User: The target is a viral A-type inclusion protein from Leadbetterella byssophila, possibly one domain of it: MKFLVWALSAFLFLSCASSNSETEELYNALVKGHDEVMPKSMAISSIRESMMKAVENAPEEKKNQALDISTRLLKAEDKMNTWMVEFGDAINGKEEDKLASYKKLHEEITQLKEDTETAIADAKALTAEFQ

The starting antibody Fv is: VH: EVQLQESGPSLVKPSQTLSLTCSVTGDSITSQHWSWIRKFPGNKLEYMGYITNDGDTLYHPSLKSRISITRDTSKNQHYLQLSSVTTEDTATYYCANFQGDYWGEGTLVTVSA VL: DIVLTQSPATLSVTPGDSVSLSCRASQSIYSFLHWYQQKSHESPRLLIKYASSRVSGIPSRFSGSGSGTDFTLSINSVETEDFGMYFCQQIYNFPLTFGGGTKLEIK

Predicted complex (target, then binder):
Amino acid sequence: MKFLVWALSAFLFLSCASSNSETEELYNALVKGHDEVMPKSMAISSIRESMMKAVENAPEEKKNQALDISTRLLKAEDKMNTWMVEFGDAINGKEEDKLASYKKLHEEITQLKEDTETAIADAKALTAEFQ
Amino acid sequence: EVQLQESGPSLVKPSQTLSLTCSVTGDSITSQHWSWIRKFPGNKLEYMGYITNDGDTLYHPSLKSRISITRDTSKNQHYLQLSSVTTEDTATYYCANFQGDYWGEGTLVTVSA
Amino acid sequence: DIVLTQSPATLSVTPGDSVSLSCRASQSIYSFLHWYQQKSHESPRLLIKYASSRVSGIPSRFSGSGSGTDFTLSINSVETEDFGMYFCQQIYNFPLTFGGGTKLEIK
């Protein structure tokens, strides 16, 4: 009984300390995620335009492929804009809310990085077919 | 530690192309995004543009017709070219990483007849 | 383009004074603002990221605050090595832009 009570108390303190350290680690990961993805996201308009021009006279199948990639590029760009607003707001939010907000934002930027990079790579590959 | 160094001519004649090299040591240029920034007489800073780790570029709209940022990954260098220069392009030119943690020493380029 | 207006243009102080430098954006940039220091004959040095996050190695006398359109860099007890130019930069939207700077000089 005494050992179990002490073990529970130690677990609670470790959890609190881990929470504060985890919040700082998540913040640093969010900063890194923003700095990695934002310059790529800002280049999307140019990349999409080049792809759509490259397929202008391509077979219909390739034009349909370009439209699909274009939709993915536009969605990724919109998600990045939304994510940036949410990150900016979370930095100024209540301290008690930051861990949960940063966890959500971290999951989002991780997926957004992959979606952005994949859509860009697909656009470049399709563009290269017609150059 | 990451270090950046600009190099190139310090004097360029009007209508010529300004060409600068940024040499990067301590990291691969494919691991980060890289910026060119210039500082005019009177302490005005202008963000000229960047190149992503994948080689994509974005340029300040006022420079779009005259600017080119390129790279050579085998030399771990990136380059700025600014064509059709005028005396208004006289400035100190810096390369930096996109995050702004690392800057070159800067190089003064004077555009004069 | 997002315009950043820094004030005052020049701030004359004695070492030991505490000061505040203002940066105002022409539209909301949320927290996407950085602060740089540039001393004579040196390259810019990043002090504060994302309005309030002090960069590793920057003395604790530097702090940043604000969000939206109004931002402040505070220097608590200015030291002699702090004199020079201070610039804000927005990283919310392209083109990325700098403020006109504040010169911190010895009285």
């Amino acid at each position: 009984m005494k050992f179990l009570v002490w073990a529970l108390s130690a677990f609670l303190f470790l959890s609190c300390a881990s929470s504060n350290s985890e919040t700082e680690e998540l913040y640093n990961a969010l900063v890194k995620g923003h700095d990695e993805v934002m310059p790529k996201s800002m280049a999307i308009s140019s990349i999409r335009e080049s792809m759509m021009k490259a397929v202008e006279n391509a077979p219909e199948e390739k034009k349909n492929q370009a439209l699909d990639i274009s939709t993915r590029l536009l969605k990724a760009e919109d998600k990045m804009n939304t994510w940036m607003v949410e990150f900016g707001d979370a930095i100024n939010g209540k301290e008690e809310d930051k861990l949960a907000s940063y966890k959500k934002l971290h999951e989002e930027i991780t997926q957004l990085k992959e979606d952005t990079e994949t859509a860009i790579a697909d656009a470049k590959a399709l563009t290269a077919e017609f150059q | 530690e990451v270090q950046l160094q600009e190099s190139g001519p310090s004097l360029v004649k009007p209508s010529q192309t300004l060409s600068l090299t940024c040499s990067v040591t301590g990291d691969s240029i494919t691991s980060q995004h890289w910026s060119w920034i210039r500082k005019f007489p009177g302490n005005k800073l202008e963000y000229m543009g960047y190149i992503t780790n994948d080689g994509d570029t974005l340029y300040h709209p006022s420079l779009k017709s005259r600017i080119s940022i390129t790279r050579d990954t085998s030399k771990n260098q990136h380059y700025l070219q600014l064509s059709s220069v005028t005396t208004e392009d006289t400035a100190t030119y810096y390369c930096a990483n996109f995050q702004g943690d690392y800057w070159g020493e800067g190089t003064l380029v004077t555009v004069s007849a | 383009d997002i315009v950043l207006t820094q004030s005052p243009a020049t701030l004359s102080v004695t070492p030991g004074d505490s000061v505040s430098l203002s940066c105002r954006a022409s539209q909301s940039i949320y927290s996407f603002l950085h602060w740089y220091q540039q001393k004579s004959h040196e390259s810019p040095r990043l002090l504060i990221k994302y309005a309030s996050s002090r960069v590793s190695g920057i003395p604790s006398r530097f702090s940043g605050s604000g969000s939206g359109t109004d931002f402040t860099l505070s220097i608590n007890s200015v030291e002699t090595e702090d004199f020079g130019m201070y610039f804000c930069q927005q990283i919310y939207n392209f083109p990325l832009t700098f403020g006109g700077g504040t010169k911190l000089e010895i009285k």

Where do they meet?

Model: On a helical surface, with residues numbered sequentially along each chain. The heavy chain lies over target Asp35 to Ile47 and reaches Lys124, while the light chain covers target Tyr27 to Asp35 and Met84 to Asn92. All structures and binding effects here are computed, not measured, and may be mistaken.

User: What do heavy-chain D54S and L58S do?

Model: The variant is predicted to bind more weakly. Ser54 keeps a backbone hydrogen bond to target Lys124 but loses the aspartate's salt bridge with Lys40. Ser58 only grazes target Met42, where leucine packed. Either loss could matter, and the start remains the working design.

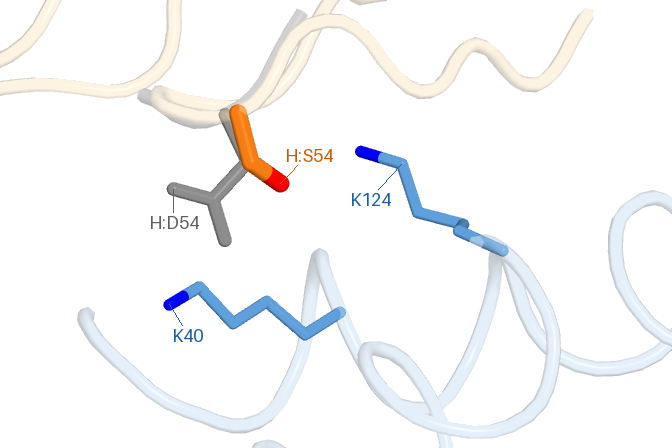
Heavy-chain D54S near target Lys40 and Lys124, with the old side chain gray, the new one orange and target residues blue. Each close-up shows one of several predicted models, with close polar atoms joined by dashes; some don't hold up in repeat predictions, and the text doesn't count them.

User: And heavy-chain N53Q with D56G?

Model: This comes out far behind in the prediction. Asn53 hydrogen-bonded to target Lys40, while Asp56 packed against target Ile47 and formed a salt bridge with Lys124. Neither replacement holds a steady contact, so two links to the lysines disappear together.

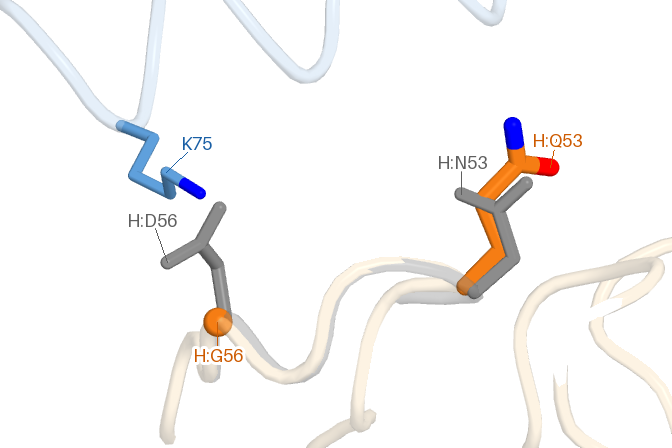
Heavy-chain N53Q and D56G, with the old binder overlaid on the new pose and target Lys75 drawn.

User: What about heavy-chain H33Y with light-chain S31N?

Model: Predicted binding is weaker. Tyr33 repeats histidine's contacts with target Glu36, Pro39 and Lys40, and Asn31 keeps serine's hydrogen bonds to target Gly88 and Asn92. Light-chain Ser53 stops packing on target Tyr27, but the contacts offer no clear explanation.

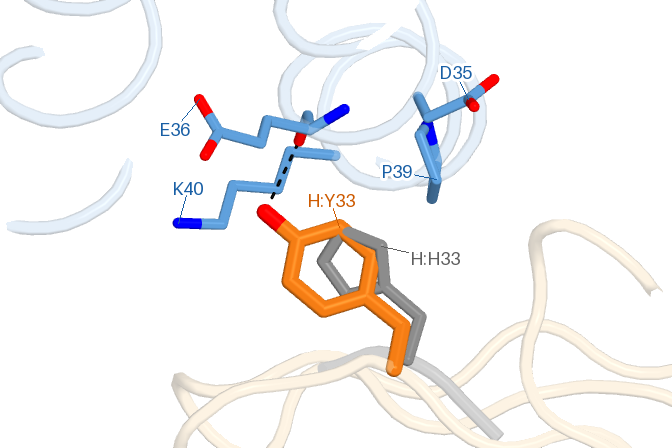
Heavy-chain H33Y with target Asp35, Glu36, Pro39 and Lys40.

User: How do light-chain S31T and S52E fare?

Model: They fall far behind in the prediction. Ser31 hydrogen-bonded to target Gly88 and Asn92, and Ser52 brushed target Ile91. The variant has no reliable modelled placement, so the cause is unclear.

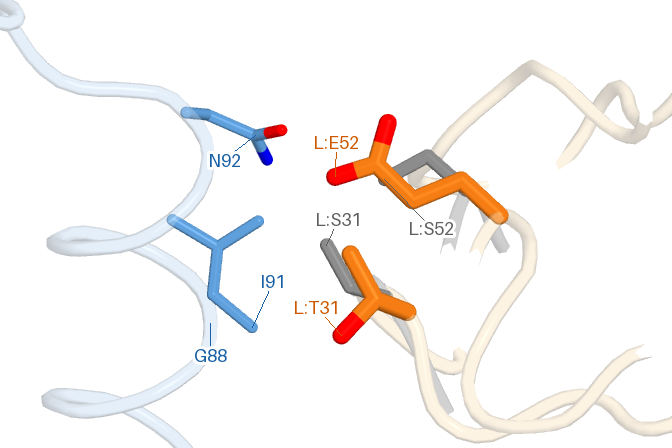
Light-chain S31T and S52E with target Gly88, Ile91 and Asn92.

User: Heavy-chain T52I with light-chain F32N?

Model: The pair is predicted to bind much more weakly. Phe32 rested against target His34, Met84 and Phe87, whereas the small, polar asparagine hardly reaches Met84. Ile52 keeps threonine's contact with target Lys40 but loses Pro39, and heavy-chain Asp54 loses its salt bridge. The missing ring is one plausible cause.

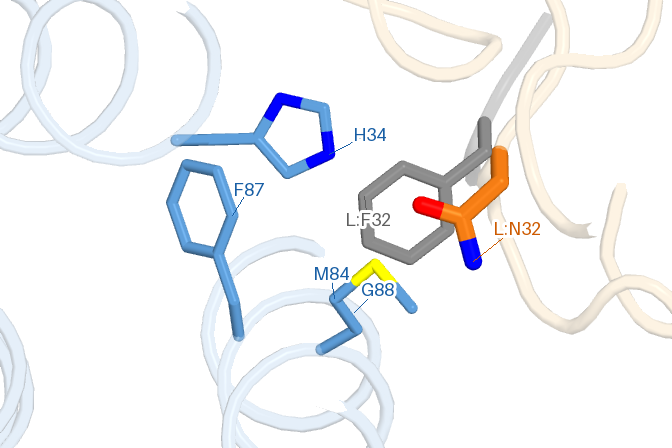
Light-chain F32N with target His34, Met84, Phe87 and Gly88.

User: What happens with heavy-chain N53F alone?

Model: It comes out far behind, with no dependable pose predicted. Asparagine hydrogen-bonded to target Lys40, which phenylalanine's side chain cannot do. That suggests the position needs a polar partner for the lysine, though bulk may also matter.

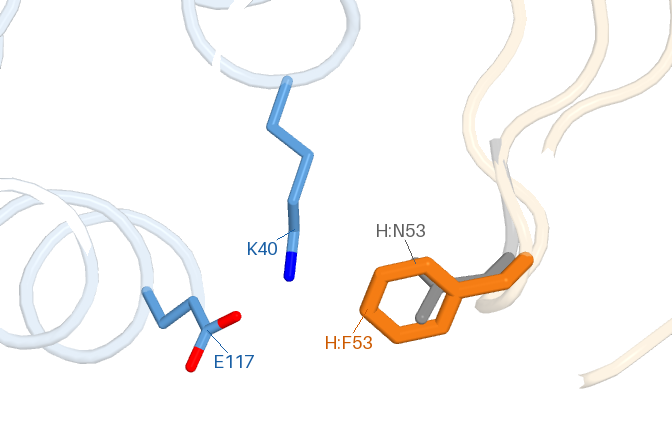
Heavy-chain N53F with target Lys40 and Glu117.

User: And heavy-chain F98W?

Model: This variant is predicted to bind more tightly and becomes the working design. Tryptophan retains phenylalanine's packing on target Met38 and Pro39 and extends to His34 and Asp35, so the larger ring probably fills the space better. Light-chain Leu96 also gains contact with target Met42, although light-chain Ser31 loses its bond to target Gly88.

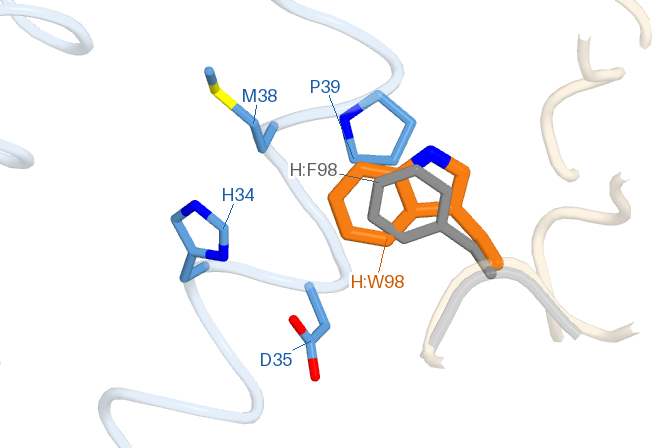
Heavy-chain F98W with target His34, Asp35, Met38 and Pro39.

User: What about heavy-chain D54S with light-chain F32L?

Model: They come out behind the working design in the prediction. Ser54 gives up the bonds to target Lys40 and Lys124. Leu32 keeps target Met84 but misses His34 and Phe87, hinting that hydrophobicity alone may not replace a broad ring.

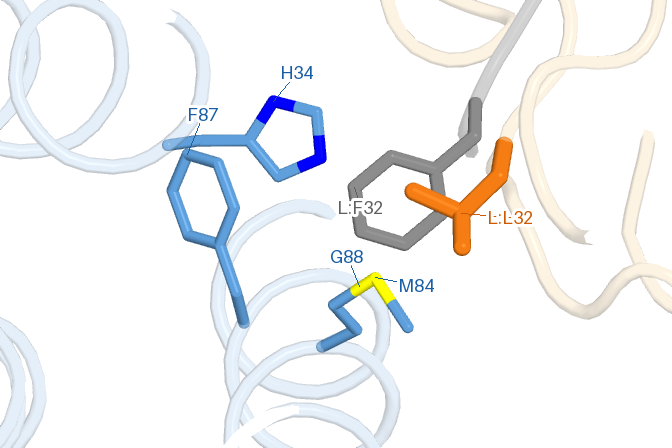
Light-chain F32L with target His34, Met84, Phe87 and Gly88.

User: Light-chain F32Y and F94Y?

Model: The model predicts weaker binding. Both rings keep their partners, and Tyr32 adds a hydrogen bond to the target's Met84 backbone. However, heavy-chain Trp98 loses target Met38, and light-chain Tyr50 and Leu96 lose target Phe87 and Met42, respectively. The hydroxyls may disturb neighboring packing.

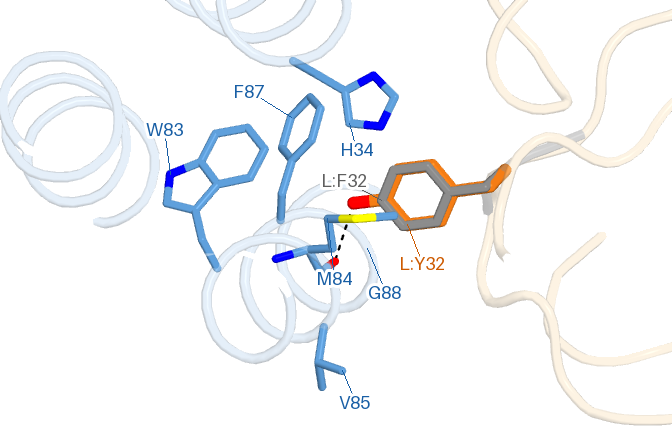
Light-chain F32Y with target His34, Trp83, Met84, Val85, Phe87 and Gly88.

User: How about light-chain S53Q and Y92F?

Model: These come out ahead in the prediction and join the working design. The longer Gln53 adds a hydrogen bond to serine's packing against target Tyr27, while Phe92 sits on target Met84 as tyrosine did. Either the new bond or the less polar ring may help, despite light-chain Lys49 losing its salt bridge with target Asp35.

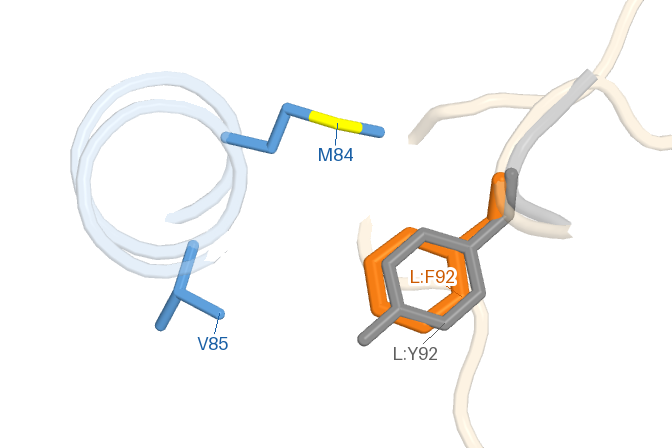
Light-chain Y92F with target Met84 and Val85.

User: Light-chain S31L with V55A?

Model: Tighter binding is predicted, and both are carried forward. Ser31 touched target Ile91 and hydrogen-bonded to Asn92. Leucine packs on target Phe87 and Ile91, which plausibly suits those nonpolar side chains, while light-chain Ser67 takes over the bond to Asn92. Position 55 has no steady target contact before or after, but an indirect effect remains possible.

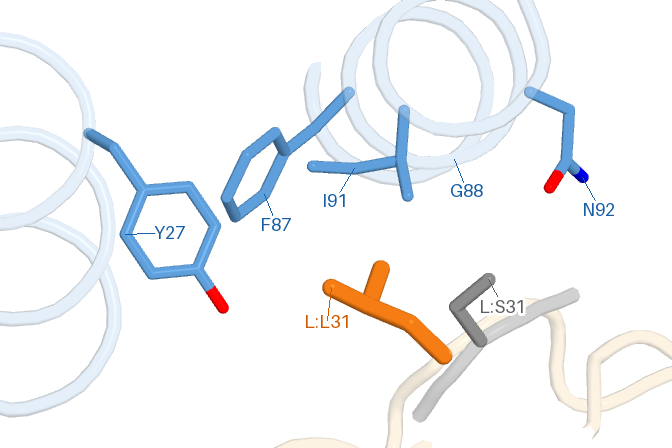
Light-chain S31L with target Tyr27, Phe87, Gly88, Ile91 and Asn92.

User: And heavy-chain N53D with L58R?

Model: This variant comes out ahead in the prediction and becomes the working design. Asp53 turns the hydrogen bond with target Lys40 into a salt bridge, adding charge at about the same size. Arg58 trades leucine's packing on target Met42 for a hydrogen bond to its backbone, and heavy-chain Tyr50 gains contacts with target Met42 and Ala43. Credit cannot be divided between the substitutions.

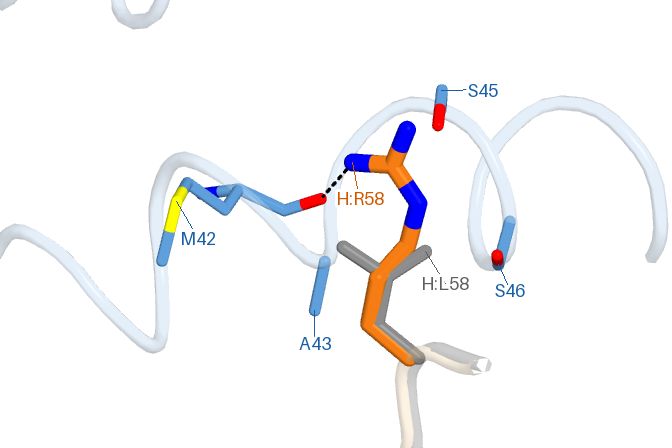
Heavy-chain L58R with target Met42, Ala43, Ser45 and Ser46.

User: What do heavy-chain D56Y and light-chain L96G do?

Model: The variant is predicted to bind far more weakly. Tyr56 keeps target Ile47 and Lys124 and adds Ile120, but cannot form aspartate's salt bridge. Gly96 loses leucine's contact with target Met42. The added packing apparently cannot offset these losses.

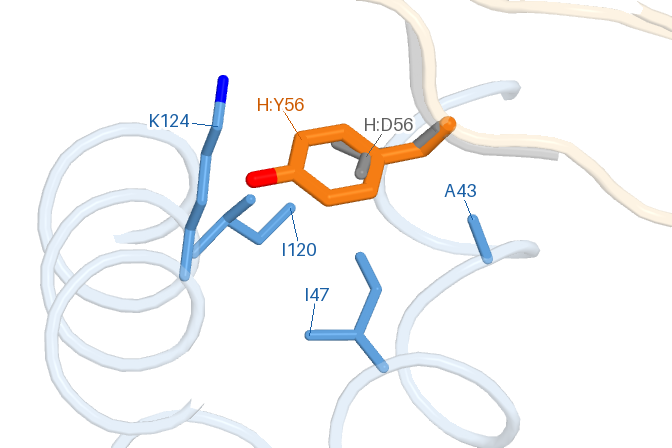
Heavy-chain D56Y with target Ala43, Ile47, Ile120 and Lys124.

User: Heavy-chain T57A with light-chain F94H?

Model: Predicted binding is essentially unchanged, so the working design stays. Alanine loses only threonine's glancing contact with target Ala43 and Ser46. His94 lies against target Met42 as phenylalanine did, suggesting another ring can serve there.

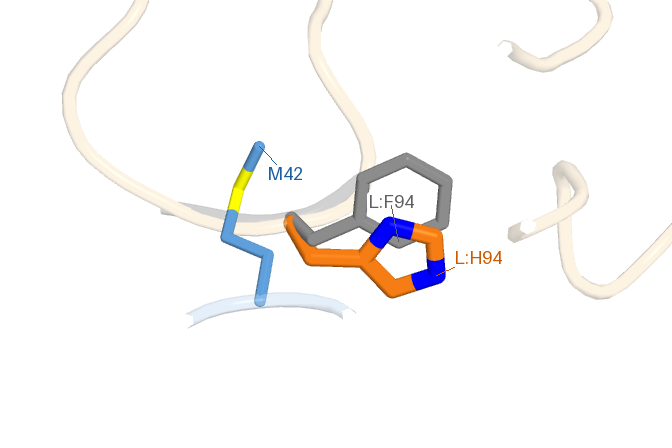
Light-chain F94H with target Met42.

User: What about heavy-chain T57V with light-chain F32S?

Model: They land far behind in the prediction. Val57 loses the same faint contacts, while Ser32 loses target His34, Met84 and Phe87 altogether. Since the Ala57 variant held level, the missing ring is the likelier cause.

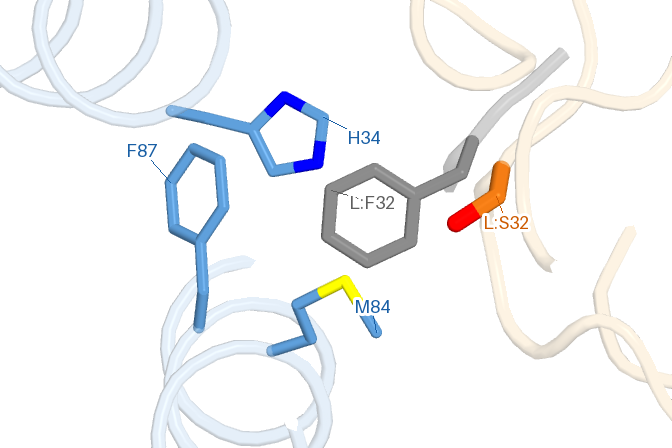
Light-chain F32S with target His34, Met84 and Phe87.

User: And light-chain L31P?

Model: It comes out about level in the prediction, and leucine is retained. Proline keeps target Ile91 and exchanges Phe87 for Gly88, so either nonpolar side chain seems adequate.

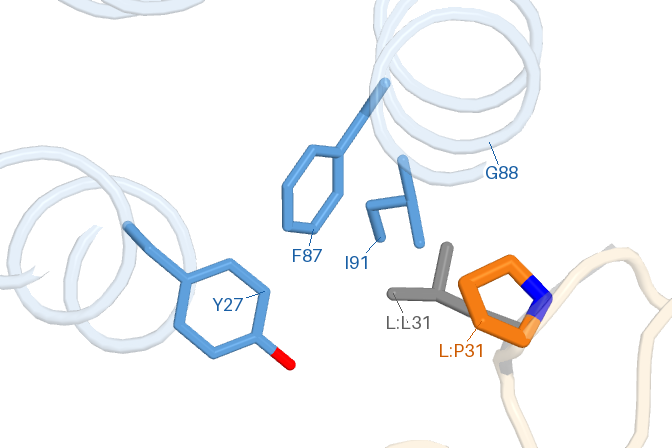
Light-chain L31P with target Tyr27, Phe87, Gly88 and Ile91.

User: Which design is best overall?

Model: The one combining heavy-chain N53D, L58R and F98W with light-chain S31L, S53Q, V55A and Y92F. It is predicted to bind much more tightly than the start, with a confidently modelled interface.

Its sequence is: VH: EVQLQESGPSLVKPSQTLSLTCSVTGDSITSQHWSWIRKFPGNKLEYMGYITDDGDTRYHPSLKSRISITRDTSKNQHYLQLSSVTTEDTATYYCANWQGDYWGEGTLVTVSA VL: DIVLTQSPATLSVTPGDSVSLSCRASQSIYLFLHWYQQKSHESPRLLIKYASQRASGIPSRFSGSGSGTDFTLSINSVETEDFGMYFCQQIFNFPLTFGGGTKLEIK

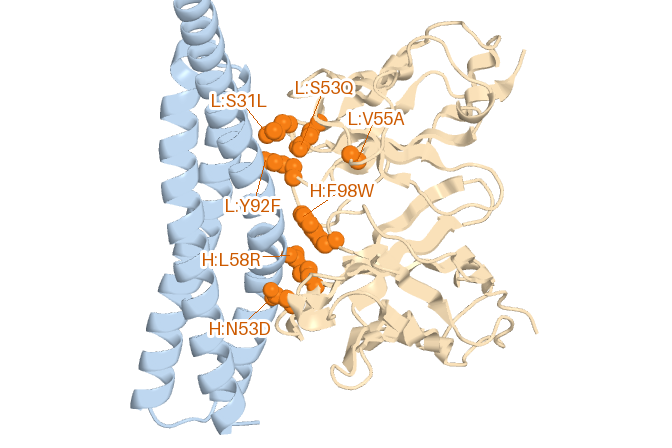
The whole final complex, with the target pale blue, the binder pale orange and side chains that differ from the start as orange spheres.

User: What does this target want from a binder?

Model: The predictions favor acidic side chains facing its lysines: heavy-chain Asp53 and Asp54 at target Lys40, and heavy-chain Asp56 at target Lys124. They favor a large ring at heavy-chain 98 over target Met38 and Pro39, and phenylalanine at light-chain 32 against target His34, Met84 and Phe87.

Around that core, the favored design has a nonpolar residue at light-chain 31 beside target Ile91, and light-chain Gln53 hydrogen-bonding to the target, finally at Asn28. Target Met42 is covered by a ring at light-chain 94 and by light-chain Leu96, with heavy-chain Arg58 bonding to its backbone.

The predictions argue against removing the aspartates, putting phenylalanine at heavy-chain 53, or replacing light-chain Phe32, even with tyrosine. Most of that evidence comes from paired substitutions, so individual effects remain inferences.